# Reading a minibinder's interface with a RelE/ParE family toxin

The target is a bacterial RelE/ParE family toxin from a type II toxin-antitoxin system: MTYSVSIKQSAAKAIDKLPREDRLRIITAIDQLKINPIAGSVLKGEFSGLRRIRIGSYRVVYEVQEQKLVVLVVRIGHRREVYR

The starting design is a helical minibinder of 73 residues: MEELKRIIKEIRENKNDPEKVIKLFKEFMREYDIEHKNEELEDLETIYDMFLHDGFTKRQLESFINIMEEAIQ

The predicted pose of the binder on its target:
């Protein structure tokens, strides 16, 4: 059973802005979710409908829509280095 | 640890002021990163990023505050 991937427009724009090497790593990781949609950790609390996977300093936030067999990528996050 | 508890209290007191809440979340993340480097920080960073770009409903904000409180236990 294989899921399809859908990418929310805002996430797609974020991916397009990434350096080429990072973009390729993220696209590869997203594609692998077709086979293993539960690879990511479930977020806590009111956010538990979402999962995330870590790719270096980036995070891919996505939703598994089991009835549609769709992995919906909702956001690409980057670890902030300026919390000082 | 006292500073983190103070920041959470200020966030609860200012829930209706989104700009102040964002500033306080940044302070919390800065103070928490200094004292803790752990898996819980990654969850907090992910949720904070969603808040900055998408905003939170009232229920989501309360849930995030509770998650911050649990992280400092």
């Amino acid at each position: 059973m294989t899921y399809s991937v859908s990418i929310k427009q805002s996430a797609a724009k974020a991916i397009d802005k990434l350096p080429r090497e990072d973009r390729l790593r993220i696209i590869t990781a997203i594609d692998q979710l077709k086979i293993n949609p539960i690879a990511g950790s479930v977020l806590k609390g009111e956010f538990s409908g979402l999962r995330r996977i870590r790719i270096g300093s980036y995070r891919v936030v996505y939703e598994v829509q089991e009835q549609k067999l769709v992995v919906l990528v909702v956001r690409i996050g980057h670890r902030r280095e300026v919390y000082r | 640890m006292e500073e983190l508890k103070r920041i959470i209290k200020e966030i609860r007191e200012n829930k209706n002021d989104p700009e102040k809440v964002i500033k306080l979340f940044k302070e919390f993340m800065r103070e928490y990163d200094i004292e803790h480097k752990n898996e819980e920080l990654e969850d907090l960073e992910t949720i904070y990023d969603m808040f900055l770009h998408d905003g939170f409903t009232k229920r989501q904000l309360e849930s995030f505050i509770n998650i911050m409180e649990e992280a400092i236990q």

The target's site is rich in positive charge, with Arg52, Arg54, Arg59 and Arg75 on strands and Lys8, Lys44 and Arg79 in loops. Its Leu43, Phe47, Val82 and Tyr83 offer nonpolar surface. The starting binder meets this site mainly through helix 3, flanked by helices 2 and 4. None of these binders has been made or tested; all structures and outcomes are computed.

## Trial 1: Glu40Leu

Is predicted binding worse or better with Glu40Leu? Neither; it is about the same. On binder helix 3, Glu40 only grazes target Lys44, whereas leucine rests against it. The salt bridge from binder Asp33 to target Arg79 disappears, so gains and losses may cancel. The starting design remains the running best.

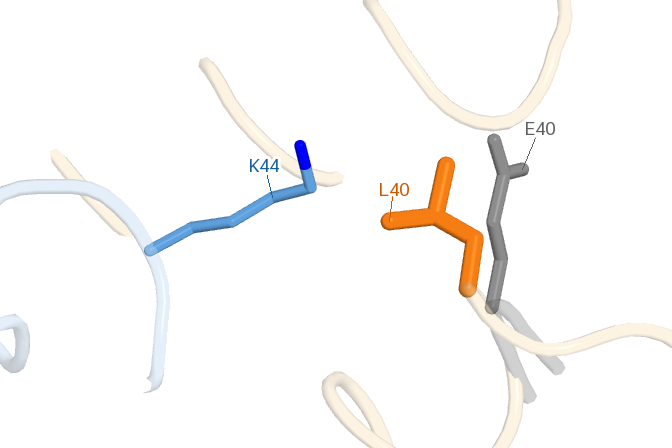
Glu40Leu beside target Lys44, with the old side chain gray, the new one orange and target residues blue. These views use one predicted model apiece and draw its polar contacts as dashes; the discussion ignores those that don't recur across predictions.

## Trial 2: Met50Leu

What happens to binding if Met50Leu is introduced? It is predicted to increase, and the change is kept. This helix 3 side chain moves from target Phe47 and Leu50 to target Arg75, while binder Glu39 gains a salt bridge with target Arg54. Branched leucine may fit well against the arginine's hydrocarbon stem.

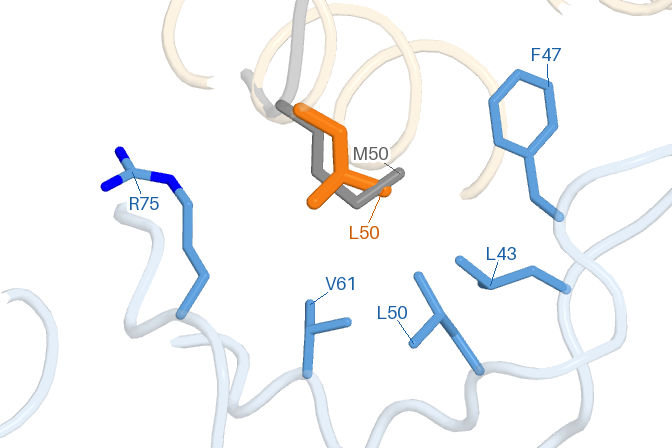
Met50Leu with target Phe47, Leu50, Val61 and Arg75.

## Trial 3: Glu42Ile and Leu50Gln

Would Glu42Ile with Leu50Gln help or hurt the interaction? Hurt badly, by prediction, so neither is kept. No reliable pose emerges. In the running best, binder Glu42 pairs with target Arg54 and Arg59, and binder Leu50 lies against target Arg75. Removing the charge or making the packing residue polar could each be costly.

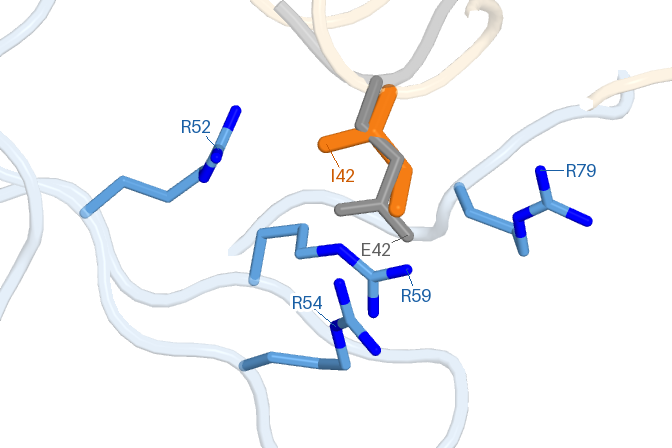
Glu42Ile, laid onto the earlier design's pose, with target Arg52, Arg54, Arg59 and Arg79.

## Trial 4: Ile47Phe

Does the Ile47Phe variant hold the target as well as before? No, it is predicted to hold less well and is dropped. Binder Ile47, on helix 3, sits against target Phe47. A rigid ring may be too bulky here, though the variant's placement is too uncertain to tell.

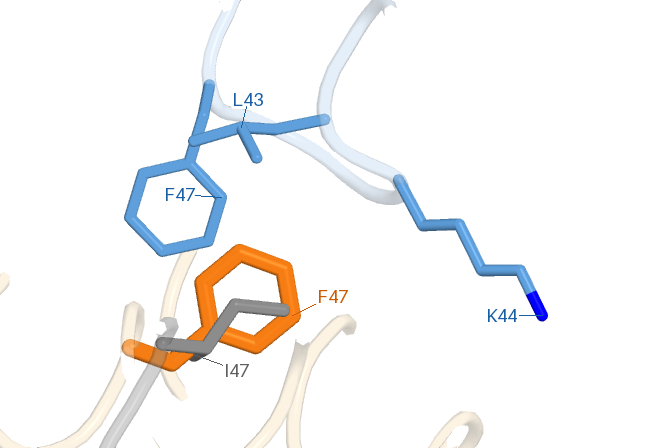
Ile47Phe near target Leu43, Lys44 and Phe47.

## Trial 5: Lys26Ser and Gln60Glu

Is predicted binding better after Lys26Ser and Gln60Glu, or not? Not better; it is about level, and the running best stands. On helix 2, the short serine gives up most of lysine's contact with target Tyr83. On helix 4, glutamate touches target Phe47 as glutamine does. A new salt bridge from binder Glu45 to target Arg59 may offset the lost packing.

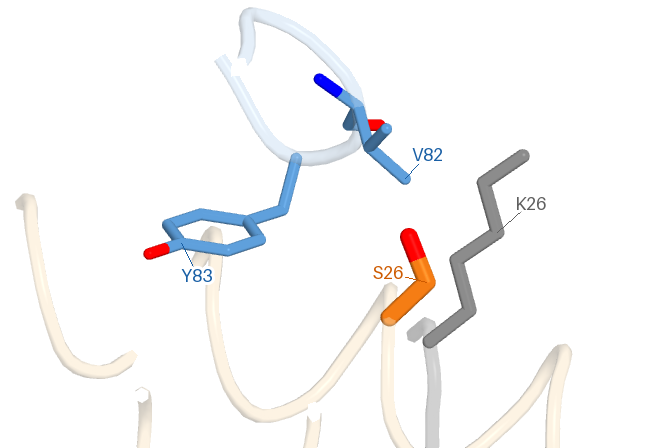
Lys26Ser beside target Val82 and Tyr83.

## Trial 6: Met29Leu and Asp54Glu

Is modelled binding worse or better with Met29Leu and Asp54Glu? Better, and both carry forward. Binder position 29, on helix 2, still contacts target Tyr83, and position 54, on helix 3, still pairs with target Lys8. These unchanged partners do not explain the gain, and neither change can be credited alone.

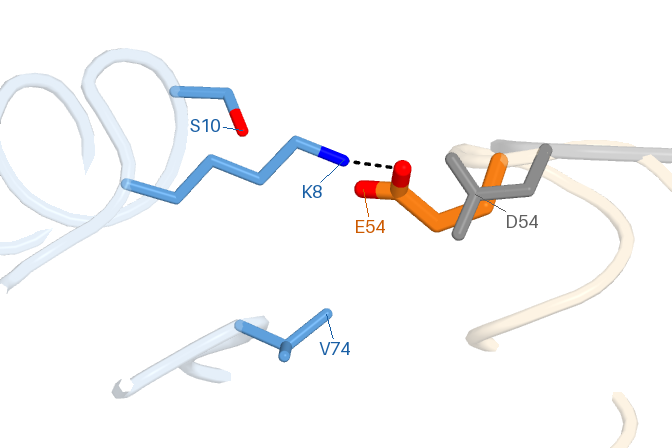
Asp54Glu with target Lys8, Ser10 and Val74.

## Trial 7: Leu29Val and Glu42Asp

What happens to binding with Leu29Val and Glu42Asp? It is expected to decrease, so the pair is dropped. The shorter acid keeps salt bridges to target Arg52, Arg54 and Arg59 but loses Arg79. Valine still touches target Tyr83, but neighbouring binder Arg30 loses its packing and hydrogen bond there. Either shortening could contribute.

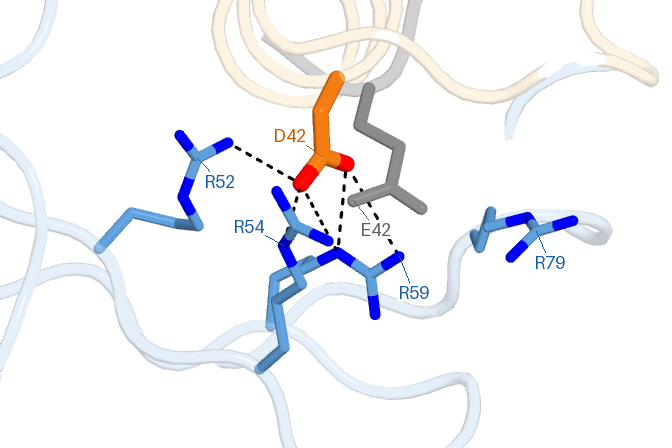
Glu42Asp among target Arg52, Arg54, Arg59 and Arg79.

## Trial 8: Glu42Asp and Tyr48Phe

Would Glu42Asp with Tyr48Phe help or hurt the predicted interaction? Help, and both join the running best. Aspartate again pairs with target Arg52, Arg54 and Arg59. On helix 3, phenylalanine keeps tyrosine's contact with target Val82, a nonpolar partner with no need for a hydroxyl. Since Glu42Asp appears in both a loss and a gain, its companion change seems to matter.

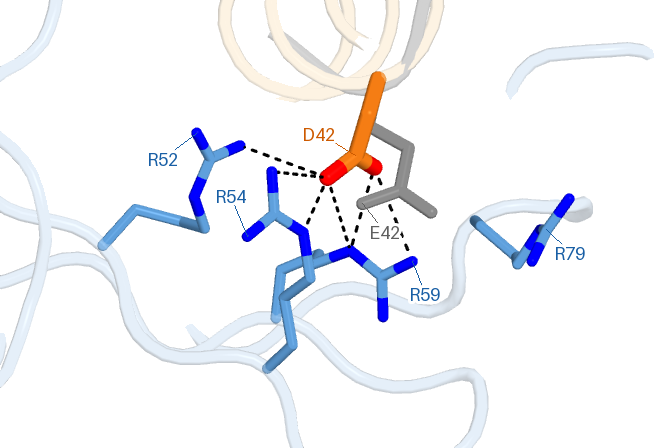
Glu42Asp facing target Arg52, Arg54, Arg59 and Arg79.

## Trial 9: Glu35Leu, Asp43Met and Phe51Met

With Glu35Leu, Asp43Met and Phe51Met, does the binder hold on as well as before? Yes, it is predicted to hold even better, and all three stay. Binder position 43 trades a salt bridge with target Arg52 for packing against target Leu43 and Lys44. Binder Met51 reaches target Phe47, whereas the old ring has no steady partner. Flexible methionines on helix 3 may mould to this loop, although no change is isolated. Position 35, on helix 2, makes no lasting contact in either form.

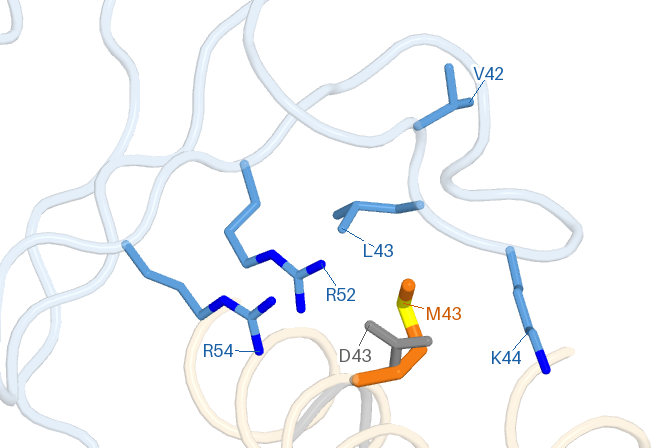
Asp43Met with target Leu43, Lys44, Arg52 and Arg54.

## Trial 10: Met51Lys

Is computed binding better after Met51Lys, or not? It is far worse, so methionine stays. Lysine still lies against target Phe47 but brings a charge to a nonpolar contact, probably at the cost of shedding water. Binder His53 also loses its hold on target Arg75.

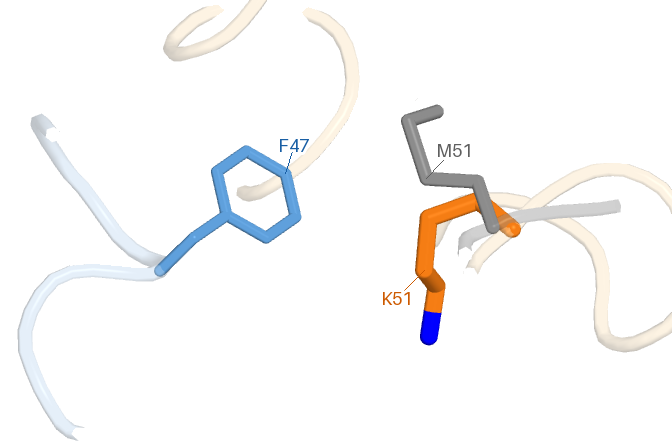
Met51Lys beside target Phe47.

## Trial 11: Lys26Ile and Glu45Met

Is predicted binding worse or better with Lys26Ile and Glu45Met? Much worse, and neither is kept. Isoleucine loses lysine's hydrogen bond to the backbone of target Arg84 and only brushes target Val82. On helix 3, methionine keeps glutamate's packing against target Tyr83 but not its hydrogen bond. This end of the site appears to need polar partners too.

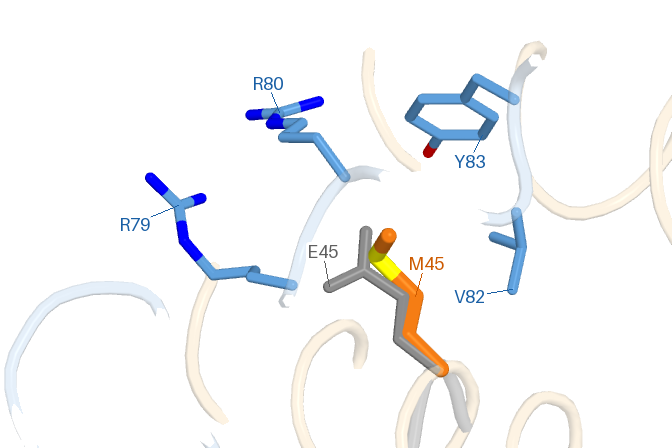
Glu45Met with target Arg79, Arg80, Val82 and Tyr83.

## Trial 12: Arg30Glu and Asp42Glu

What happens to binding once Arg30Glu and Asp42Glu are introduced? It is predicted to decrease, leaving the running best in place. Binder position 30 still touches target Tyr83 but loses the hydrogen bond to its backbone, plausibly because glutamate cannot donate one. Binder Glu42 pairs with target Arg54 and Arg59 but misses Arg52. Either loss may matter.

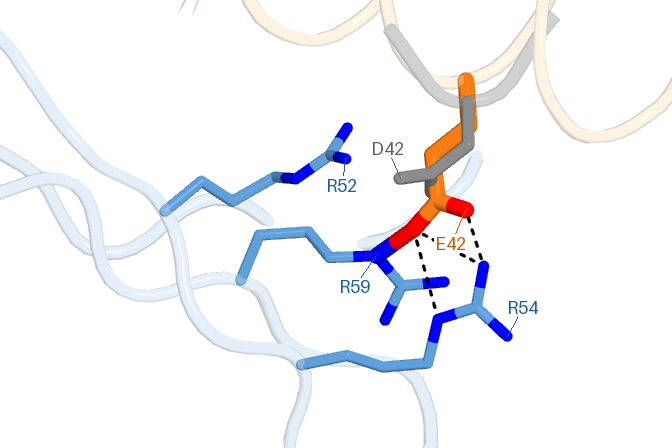
Asp42Glu with target Arg52, Arg54 and Arg59.

## Trial 13: Ile47Gly

Would Ile47Gly help or hurt the modelled interaction? Hurt, by a wide margin, so isoleucine stays. Without a side chain, this position scarcely reaches target Phe47, and binder Asp42 also loses its salt bridge to target Arg54. Glycine probably leaves a gap and may loosen helix 3.

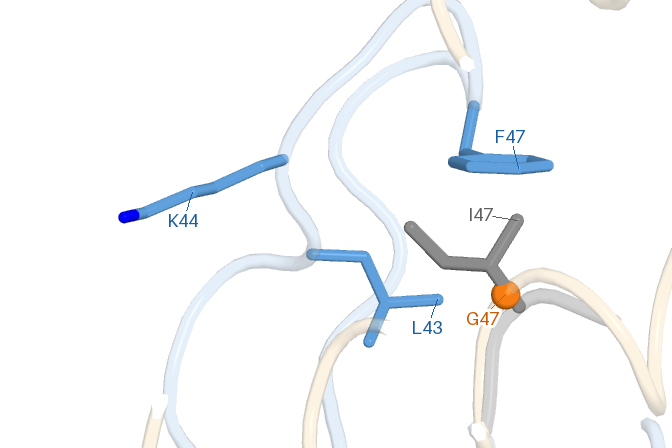
Ile47Gly near target Leu43, Lys44 and Phe47.

## Trial 14: Glu45Leu and Ile67Val

Does the variant with Glu45Leu and Ile67Val hold on as well as before? No, its predicted hold is far weaker, and it is dropped. On helix 4, valine preserves the contact with target Lys44. Leucine touches target Tyr83 without glutamate's hydrogen bond. The parallel with trial 11 points toward binder Glu45, though neither trial changes it alone.

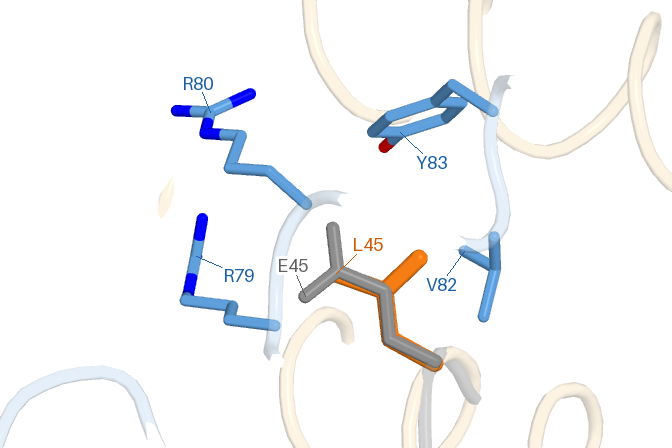
Glu45Leu with target Arg79, Arg80, Val82 and Tyr83.

## Trial 15: Glu54Trp

Is predicted binding better after Glu54Trp, or not? It is much worse, and glutamate stays. Tryptophan spreads across target Phe47, Leu50 and Val74 but gives up the salt bridge to target Lys8. Binder His53 also loses its hydrogen bond to target Glu81. The added nonpolar contact apparently cannot repay these losses.

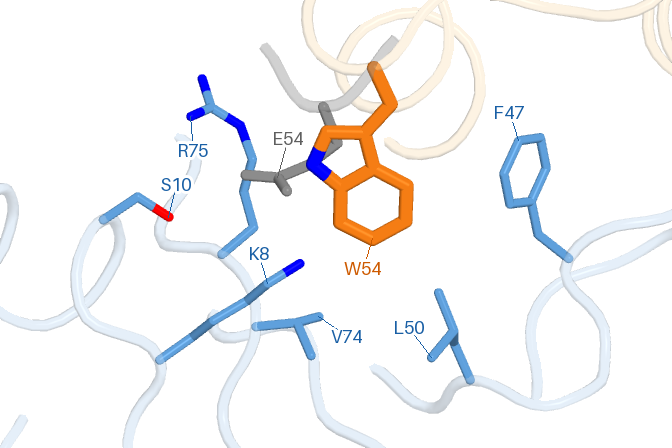
Glu54Trp with target Lys8, Phe47, Leu50 and Val74.

## Trial 16: Asp42Glu, His53Glu and Ile67Gln

Is computed binding worse or better with Asp42Glu, His53Glu and Ile67Gln? Far worse, and none is kept. The variant cannot be placed with confidence. In the running best, His53 on binder helix 3 hydrogen bonds to target Arg75 and Glu81, and an acid there might repel Glu81. The other changes could disturb contacts with the target's arginine cluster and Lys44.

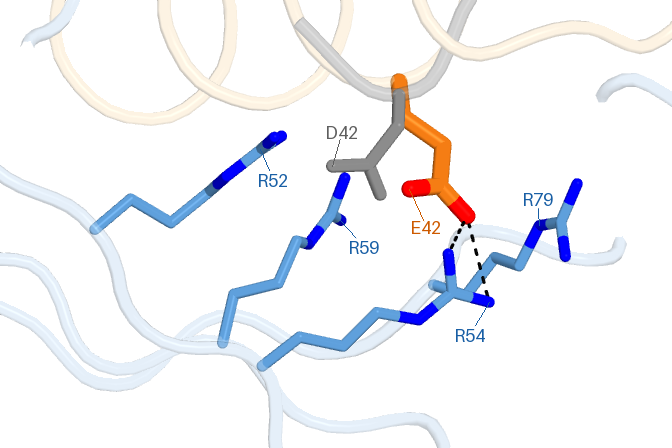
Asp42Glu with target Arg52, Arg54, Arg59 and Arg79.

## Trial 17: Asp42Gln and His53Trp

What happens to binding with Asp42Gln and His53Trp? It is predicted to fall sharply, so both are dropped. With no dependable pose, the reasons are tentative. Glutamine lacks the charge that suits target Arg52, Arg54 and Arg59, and tryptophan may be too large for histidine's place beside target Arg75 and Glu81.

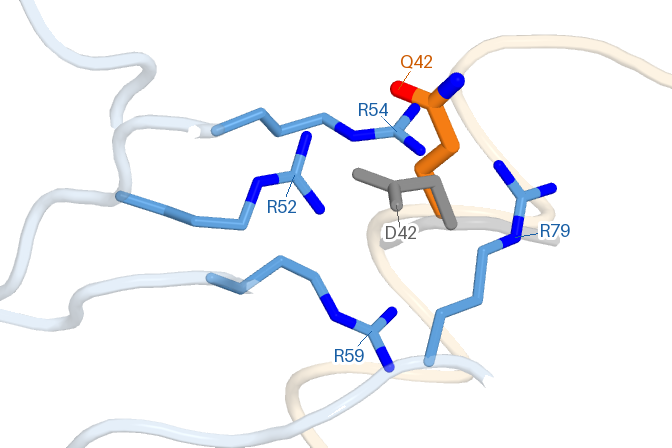
Asp42Gln with target Arg52, Arg54, Arg59 and Arg79.

## Trial 18: Met51Glu

Would Met51Glu help or hurt the predicted interaction? Hurt severely, and the running best stands. Binder Met51 rests on target Phe47, while the variant's arrangement is unresolved. Together with Met51Lys, this suggests that charge of either sign is unwelcome at this position.

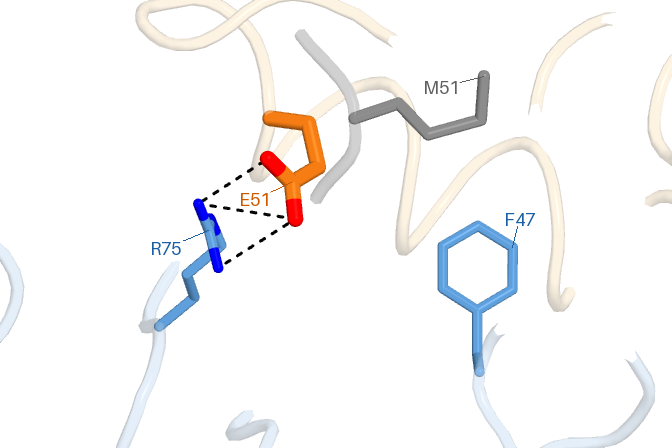
Met51Glu near target Phe47 and Arg75.

## Trial 19: Met51Phe and Glu54Lys

With Met51Phe and Glu54Lys, does the binder still hold on as well? No, it is expected to hold far less well, and neither is kept. Neither new side chain makes steady contact, so their links to target Phe47 and Lys8 are lost. Lysine may repel Lys8, but the two effects cannot be separated.

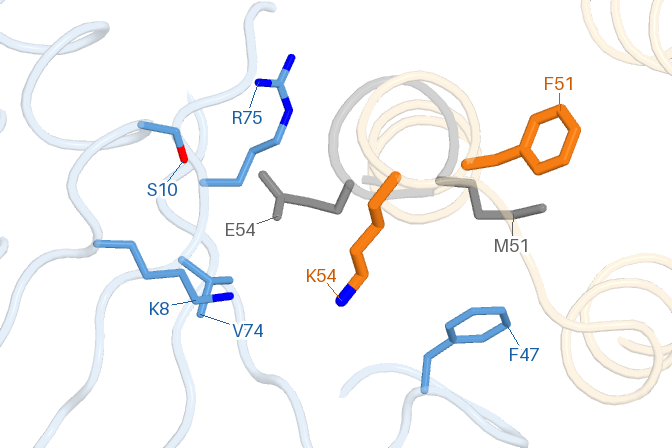
Glu54Lys and Met51Phe with target Lys8, Phe47, Val74 and Arg75.

## The overall best design

The design from trial 9 is the overall best: MEELKRIIKEIRENKNDPEKVIKLFKEFLREYDILHKNEELDMLETIFDLMLHEGFTKRQLESFINIMEEAIQ

It carries Met29Leu, Glu35Leu, Glu42Asp, Asp43Met, Tyr48Phe, Met50Leu, Phe51Met and Asp54Glu. Its predicted binding is far better than the starting design's, and its interface is modelled with confidence.

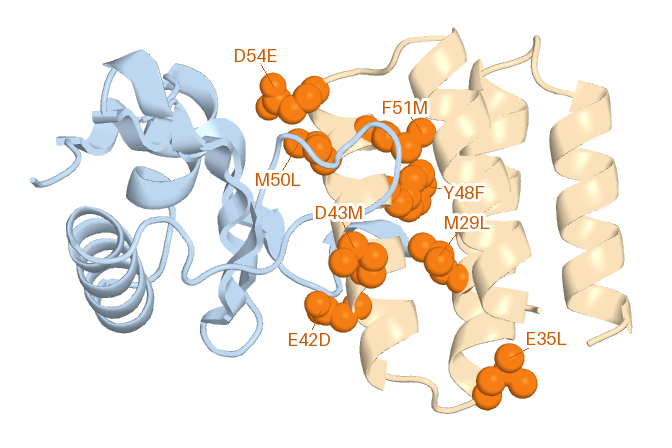
The final complex, with the target pale blue, the binder pale orange and side chains that differ from the start as orange spheres.

## What this target wants from a binder

The predictions favor a helix 3 that combines well-placed acids with medium-sized nonpolar side chains. Binder position 42 calls for an acid facing target Arg52, Arg54 and Arg59, and position 54 for an acid facing target Lys8. Binder Ile47 and Met51 cover target Phe47, while binder Leu50 lies against target Val61 and Arg75.

Support for other positions comes from combined changes and is less certain. It favors binder Met43 against target Leu43 and Lys44, binder Phe48 against target Val82, and binder Leu29 against target Tyr83. It also favors keeping the hydrogen bonds from binder Arg30 and Glu45 to target Tyr83, and from binder His53 to target Arg75 and Glu81.

On the binder, the predictions argue against charge at position 51, glycine or phenylalanine at 47, and giving up the acids at 42, 45 or 54, even for a side chain that touches more of the target.